# Mutations in a minibinder against an SDR family oxidoreductase

The target was an SDR family oxidoreductase from Actinomycetota.

Target sequence: MPYAVVTGAANGIGRAVTEHLLQDGWSVTAFDVDTQSLAQLPPDPNLLTGHLDVTDHAQWLDALADLDHLDLLVNNAGLLSSGAFEQIDAERHRAIVEVNVLGVVNGALAAFPLLARTPNAAMVNLASASATYGQPDLATYSATKFAVRGLTEALDLEWAQHDIRVLDLWPLFVQTGMVEDMQATSGERLGINLTPEDVAATLLTAVSQARSKPAGGRVRNPHVAVGTQARLVTALAQFSPHWANRLLTKVVTGR

Starting sequence of the binder: MSERNFQRLVRFFRRQIERVDFSPEEREIHRKMLDVVQSPDFSPEQQEGLIGAFGLHFVMAQIRLSAKGSPTADEAMLELDALLKEVLR

Computed backbone of the complex, before any changes:
């Protein structure tokens, strides 16, 4: 029976991923700082829940201490705040960076020994289409998603020798409790209405496909766009060199 | 990309520029950009980069129109997604 750990699992995408994994026959440990919302997950003999602040390395070590293998880590915990950059205080900017980037780093470090000993292991990071361009009113959030994209690319290459696949998901706009709780009201400038269930279904398909092939395969793209808009942005960005964008921007500006 | 596939993308974008809910100013700007993409001064490799950059600019505009409820923006993006799957294979 495959075994997964999901962070940020109390609400939104993380909850949907947890529920989809259980329905697909996985055993899941669901972590969040919001243990009251975790307690609202339907009881399942294959579900464990626990508290985890992803920015705390010692909590990660405790969370994983009793596991002897791990088939899937889902780094989903994340923070977002919308608004003019200078109107969001320094502590909030810091929190976004710590949860979205350091949380993934901590998870990757703590889980590596388990993933490396598990055949066909995978790690999935929740990134965003904001990993392809800076998004106004979401400047710090966008920056953290560029960082997660970079980490995903590097670790997918480094960890291929350990039979670990590393990929990230790029939803463009997601309606989740996490986003709303973090004051991401109407801050999304781009996107369509995706449901957490849409993202979860895509995640399970991407994991299944990644695990069906040798790690480090030729021409492997570790970035999984969620939805048509995200697929278009990511596909076109791959052959939109800076010189071409600059030349066409001159047409827009009337030069 | 093959010359045939480049021309398929150009024809697609020429049709969509006239179809989608652009203002007259936006439509003219996109016409001019696509003219630059097709300039004979660029090699096929350069034209590939230019049509990629044009496509990204076009899609970002359609995402904004889609957020305002434009059904033609949604249709154009679905059709482009299907076309890109063919061209990039």
């Amino acid at each position: 029976m495959p075994y997964a750990v999901v962070t940020g699992a109390a609400n939104g995408i993380g909850r949907a991923v947890t529920e989809h994994l259980l329905q697909d026959g996985w055993s899941v440990t669901a972590f969040d700082v919001d243990t009251q919302s975790l307690a609202q997950l339907p009881p399942d003999p294959n579900l464990l829940t626990g508290h985890l602040d992803v920015t705390d390395h010692a909590q990660w070590l405790d969370a994983l201490a009793d596991l002897d293998h791990l088939d899937l880590l889902v780094n989903n915990a994340g923070l977002l705040s919308s608004g003019a950059f200078e109107q969001i205080d320094a502590e909030r900017h810091r929190a976004i960076v710590e949860v979205n980037v350091l949380g993934v780093v901590n998870g990757a470090l703590a889980a590596f020994p388990l993933l490396a000993r598990t055949p066909n292991a995978a790690m999935v990071n929740l990134a965003s289409a904001s990993a392809t361009y800076g998004q106004p009113d979401l400047a710090t959030y966008s920056a953290t998603k560029f960082a997660v994209r970079g980490l995903t690319e590097a670790l997918d290459l480094e960890w291929a020798q350990h039979d670990i696949r590393v990929l990230d998901l790029w939803p463009l706009f997601v309606q989740t409790g996490m986003v709303e709780d973090m004051q991401a009201t109407s801050g999304e400038r781009l996107g369509i209405n995706l449901t957490p269930e849409d993202v979860a279904a895509t995640l399970l398909t991407a994991v299944s496909q990644a695990r069906s092939k040798p790690a480090g395969g030729r021409v492997r793209n570790p970035h999984v766009a969620v939805g048509t808009q995200a697929r278009l942005v990511t596909a076109l960005a791959q052959f939109s060199p800076h010189w071409a964008n600059r030349l066409l921007t001159k047409v827009v500006t009337g030069r | 990309m093959s010359e045939r596939n480049f021309q398929r993308l150009v024809r697609f974008f020429r049709r969509q520029i006239e179809r989608v809910d652009f203002s007259p100013e936006e439509r003219e700007i996109h016409r001019k950009m696509l003219d630059v993409v097709q300039s004979p001064d660029f090699s096929p490799e350069q034209q590939e980069g230019l049509i990629g950059a044009f496509g990204l600019h076009f899609v970002m505009a359609q995402i904004r129109l889609s957020a305002k409820g434009s059904p033609t923006a949604d249709e154009a993006m679905l059709e482009l997604d299907a076309l890109l799957k063919e061209v990039l294979r």

All structures and binding effects were predicted rather than measured, and could be mistaken.

1. With Phe54 to Leu in helix 3, the binder was predicted to bind as well as the incumbent (the best design so far, here the starting sequence), which stayed. Both side chains only grazed target Leu248, suggesting that the aromatic ring contributed little.

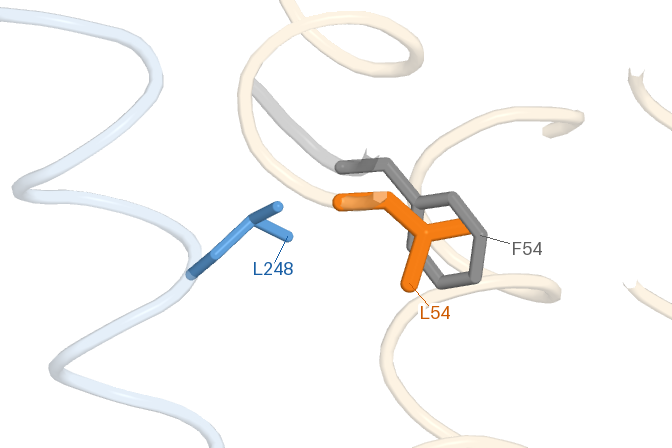
Phe54 to Leu beside target Leu248, with the old side chain gray, the new one orange and target residues blue. Dashes in these pictures mark polar contacts in a single prediction; the text goes by what most predictions agree on, which may be fewer bonds.

2. Variant Val59 to Ile in helix 3 was predicted to preserve affinity, and the incumbent stood. Isoleucine lay against target Leu232 and Leu236 as valine had, its extra carbon finding no new partner.

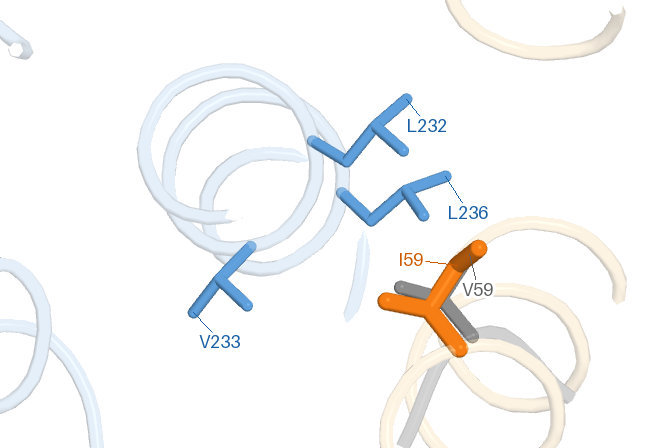
Val59 to Ile near target Leu232, Val233 and Leu236.

3. With Leu50 to Ala and Phe54 to Asp, predicted binding worsened greatly. Leu50 had rested on target Trp243, Ala244 and Leu248, but the variant could not be placed reliably. Either the shortened side chain or the new charge near target Leu248 could have been responsible.

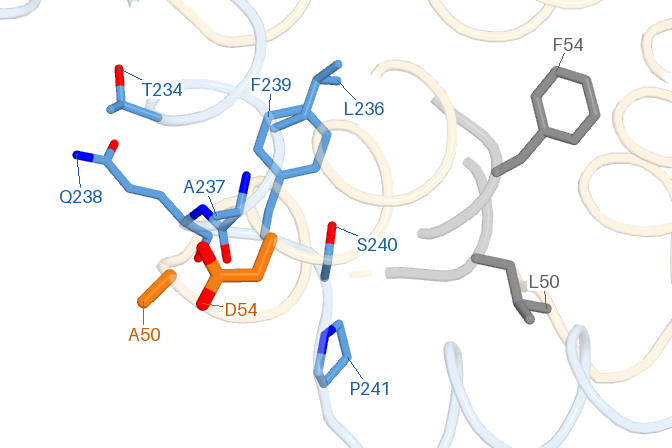
Leu50 to Ala and Phe54 to Asp, overlaid on the incumbent's pose, with target Thr234 and Leu236 through Pro241.

4. Leu56 to Val in helix 3 registered no predicted change from the incumbent, which remained. Valine kept target Leu236 but no longer reached target Val233, and binder Val59 lost Leu236. This hydrophobic patch apparently tolerated some trimming.

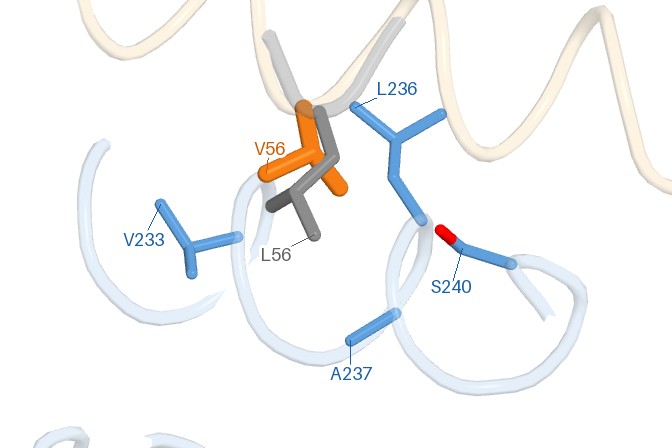
Leu56 to Val near target Val233, Leu236 and Ala237.

5. The variant with Gly52 to His and Asp81 to Glu probably bound better, by prediction, and became the incumbent. Gly52 had offered a backbone hydrogen bond to target Ser240, whereas histidine laid a side chain against target Leu236, Phe239 and Ser240. In helix 4, the longer Glu81 kept aspartate's salt bridge to target Arg231 and its packing with target Thr228 and Leu232, and added a hydrogen bond to Thr228. Binder Lys85 also ceased to lie near the like-charged Arg231. Neither mutation was tested alone, so the credit could not be divided.

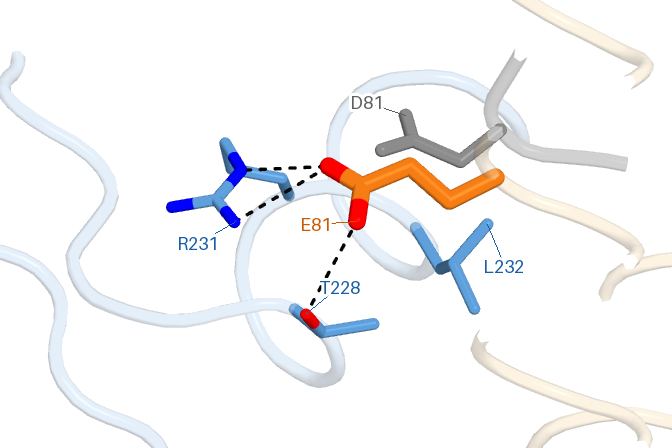
Asp81 to Glu near target Thr228, Arg231 and Leu232.

6. Introducing Glu48 to Asp and Ala67 to Glu in helix 3 left predicted affinity about level, and neither was kept. Position 48 had no lasting contact in either form, while position 67 merely exchanged target Thr176 for target Val174.

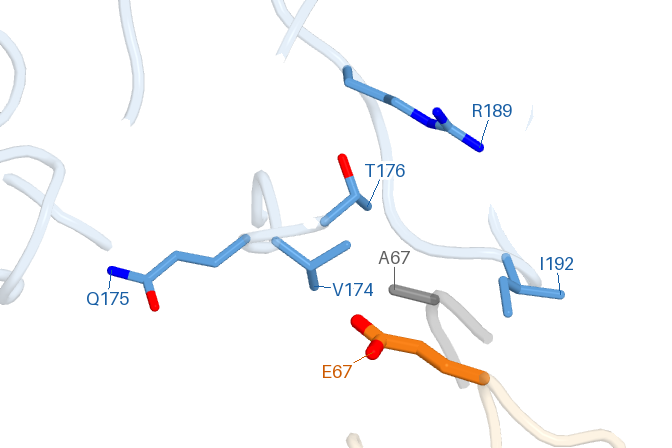
Ala67 to Glu near target Val174, Thr176 and Arg189.

7. With Ala53 to Gln and Met60 to Val in helix 3, the binder was expected to bind about equally well, so the incumbent stayed. Alanine had touched target Ala244. Glutamine also reached target Ser240, Asn245 and Leu248, hydrogen bonding to Asn245 and, through the backbone, to Ser240. Valine retained methionine's contact with target Tyr133. The added contacts brought no net gain.

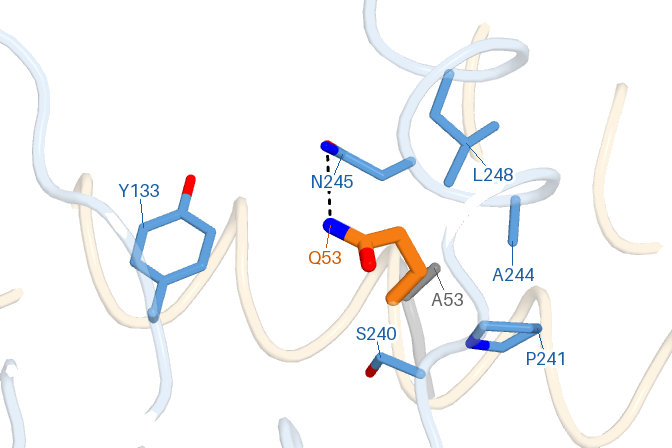
Ala53 to Gln near target Ser240, Ala244, Asn245 and Leu248.

8. Variant Ala53 to Leu was predicted to lower affinity sharply. Leucine reached the same target residues as glutamine, but had no amide to pair with Asn245. Binder Val36 also lost target Leu248, and binder Met77 lost target Ile192. Since glutamine had been tolerated, albeit with a second mutation, the likely difficulty was branched, nonpolar bulk in a partly polar site rather than size alone.

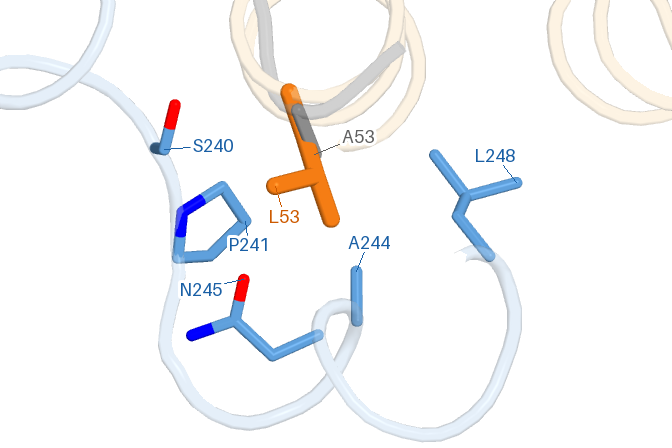
Ala53 to Leu near target Ser240, Ala244, Asn245 and Leu248.

9. With Leu50 to Glu, computed binding worsened greatly. Leucine's fit against target Trp243, Ala244 and Leu248 gave way to an uncertain binding arrangement. A carboxylate there would presumably have had to shed water without finding a compensating charge.

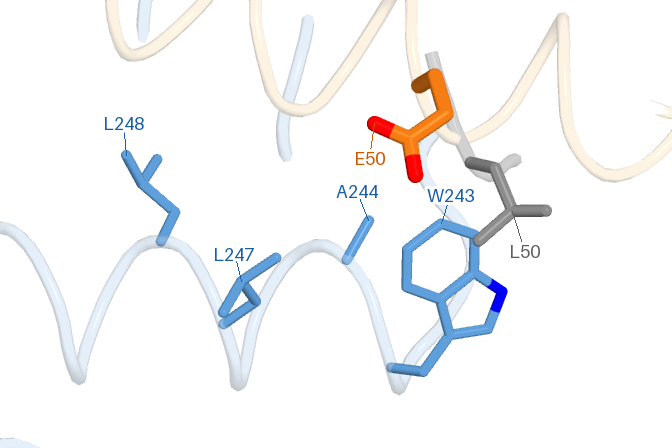
Leu50 to Glu near target Trp243, Ala244 and Leu248.

10. Gln46 to Asn with Leu50 to Met registered a large predicted regression from the incumbent. Asparagine still touched target Trp243. Methionine kept target Trp243 and Ala244 but lost Leu248, and binder Phe42 lost target Leu247. A new hydrogen bond from binder His57 to the backbone of target Asn245 did not compensate. Leucine's shape may have mattered as well as its hydrophobicity, though the mutation at 46 could have contributed.

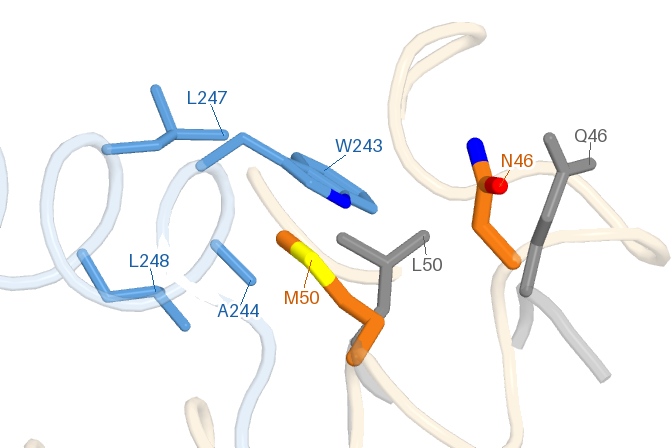
Gln46 to Asn and Leu50 to Met near target Trp243, Ala244, Leu247 and Leu248.

11. The Ile63 to Asn variant probably bound better, by computation, and became the incumbent, retaining His52 and Glu81. Isoleucine in helix 3 had only leaned on target Gln229. Asparagine hydrogen bonded to it and also touched target Val174. In helix 4, binder Asp74 gained a salt bridge to target Arg189, and binder Leu78 reached target Ile192. A small amide appeared to suit the polar Gln229 better than a hydrocarbon did.

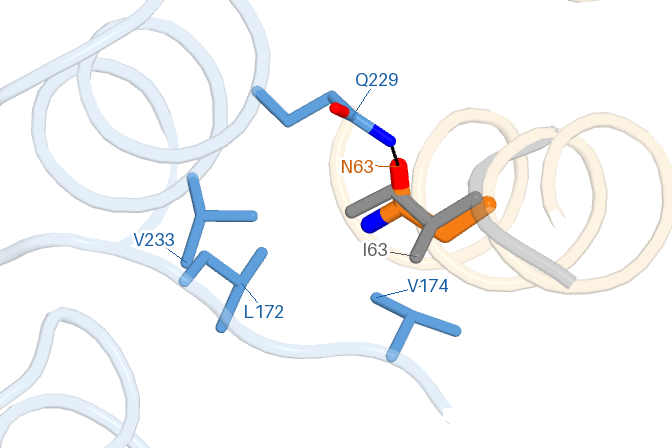
Ile63 to Asn near target Leu172, Val174 and Gln229.

12. Introducing Lys32 to Ser and Ala53 to Phe lowered predicted affinity greatly, leaving no dependable model of the complex. Lys32 in helix 2 had only brushed target Val251, whereas Ala53 had nestled against target Ala244 and Asn245. Given the result with leucine, the bulky nonpolar ring was the likelier cause.

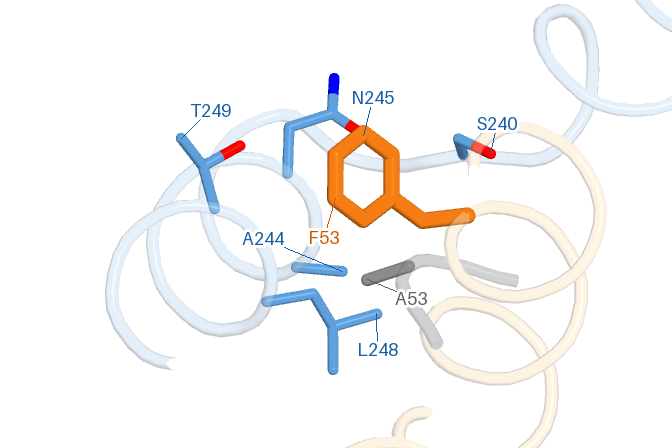
Ala53 to Phe near target Ser240, Ala244, Asn245 and Leu248.

13. With Ala53 to Leu and Glu81 to Met, the binder was expected to bind far worse, and its placement became uncertain. Methionine could not reproduce glutamate's salt bridge to target Arg231 or its hydrogen bond to target Thr228. Leu53 alone had already been costly, however, so the price of losing these bonds remained unknown.

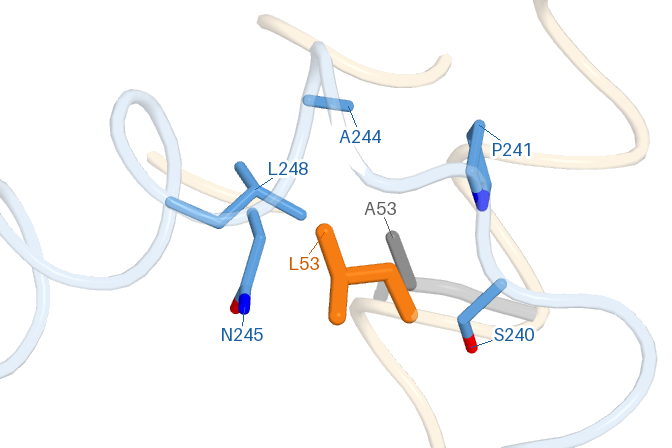
Ala53 to Leu near target Ser240, Ala244, Asn245 and Leu248.

14. The variant with Gly49 to Met and Leu78 to Met was predicted to lower affinity. Gly49 in helix 3 had skimmed target Phe239, Ser240, Pro241 and Ala244, whereas methionine pressed against target Pro241 and Trp243. Met78 kept target Ile192 but lost leucine's contact with target Thr228. Binder Val59 also lost target Leu236, so the helices may have shifted, though neither mutation could be singled out.

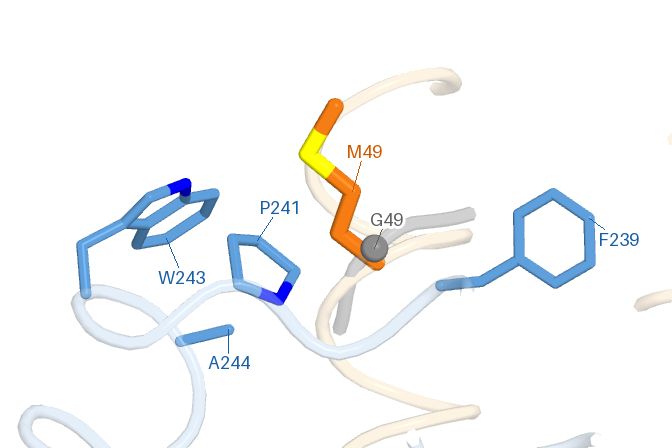
Gly49 to Met near target Phe239, Pro241, Trp243 and Ala244.

15. With Asn63 to Glu, predicted binding worsened. Glutamate kept target Val174 and Gln229 and added target Leu172, but lost the hydrogen bond to Gln229. Binder Ser66 and Asp74 also lost their bonds to target Arg189. A longer, charged side chain seemed less suited to this partly hydrophobic site than the neutral amide.

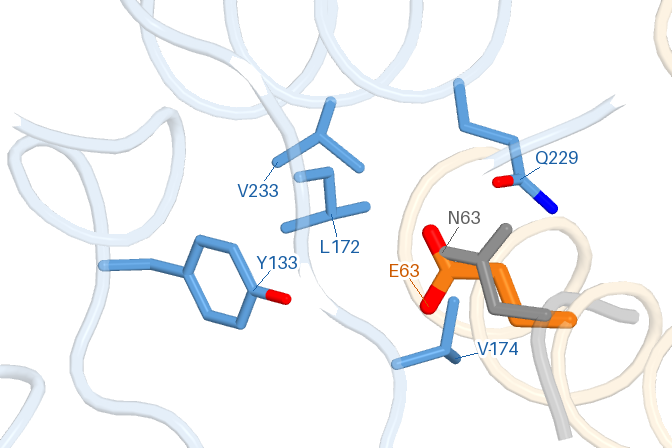
Asn63 to Glu near target Leu172, Val174 and Gln229.

16. Ile29 to Thr with Val59 to Leu registered a large predicted regression from the incumbent. Threonine in helix 2 still met target Val252, though with a more polar surface. Leu59 kept target Leu232 but traded Leu236 for Val233. Position 59 may have preferred the β-branching shared by valine and isoleucine, but these modest contact changes did not explain so large a loss.

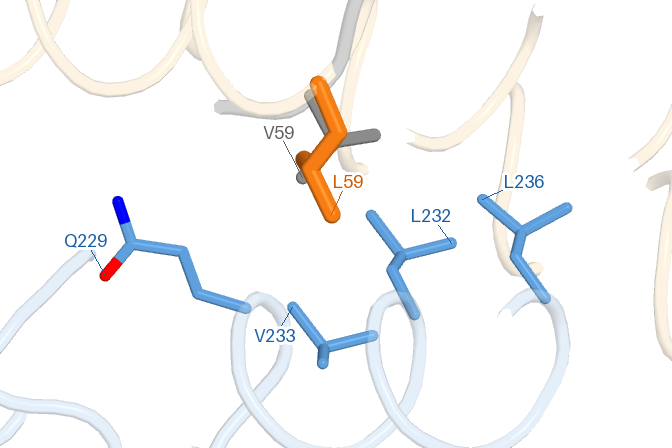
Val59 to Leu near target Leu232, Val233 and Leu236.

17. The variant with Gly49 to Met and Phe54 to Glu probably bound far worse, by prediction, and yielded no trustworthy pose. It added bulk where glycine had lain close to target Pro241, and charge where phenylalanine had grazed target Leu248. Both kinds of change had appeared in earlier unfavorable pairs, but neither was isolated.

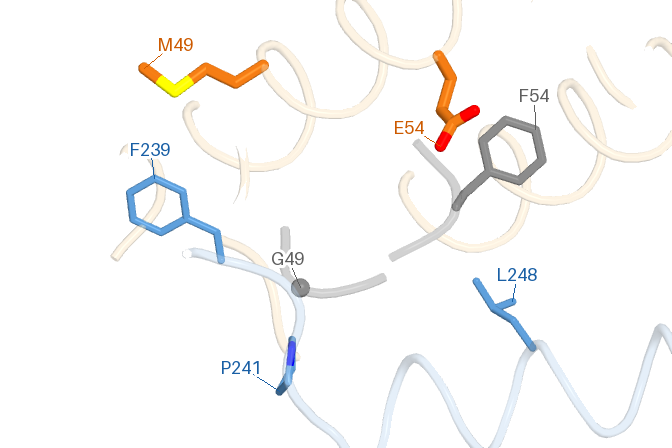
Gly49 to Met and Phe54 to Glu, overlaid on the incumbent's pose, with target Phe239, Pro241 and Leu248.

The best design was that of trial 11, carrying Gly52 to His, Ile63 to Asn and Asp81 to Glu. It was predicted to bind far better than the starting design, with a confidently modelled interface.

Final sequence of the binder: MSERNFQRLVRFFRRQIERVDFSPEEREIHRKMLDVVQSPDFSPEQQEGLIHAFGLHFVMAQNRLSAKGSPTADEAMLELEALLKEVLR

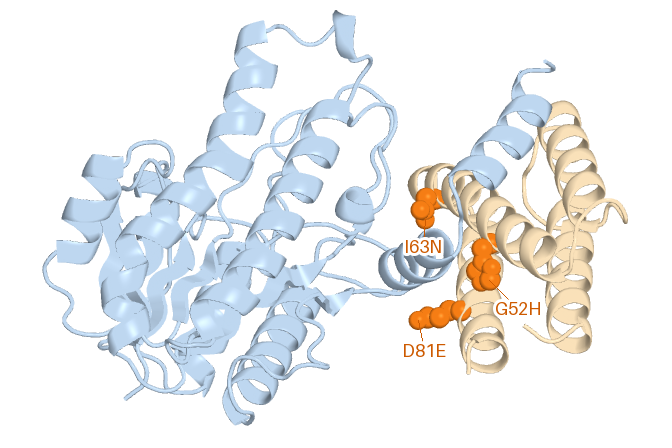
The final complex, with the target pale blue, the binder pale orange and side chains that differ from the start as orange spheres.

The predictions favored a broad hydrophobic face with polar partners at one end. Binder Ile29, Met33, Val36, Phe42 and Leu50 covered the target stretch from Trp243 to Val252, and every variant replacing Leu50 fared far worse. Binder Leu56, Val59, Met77, Leu80 and Leu84 covered target Leu232 and Leu236, with valine tolerated at 56 and isoleucine at 59.

At the polar end, the models favored a small neutral amide at binder position 63 for target Gln229, accompanied by binder Ser66 and Asp74 against target Arg189. They also favored, as a pair, glutamate at 81 for target Thr228 and Arg231, and histidine at 52 against target Leu236, Phe239 and Ser240.

The clearest things to avoid, by prediction, were charge at binder position 50, bulky hydrophobes at 53, where alanine sufficed, and glutamate in place of Asn63. Methionine at 49, acids at 54, and threonine at 29 with leucine at 59 were also suspect, but only on the evidence of paired mutations.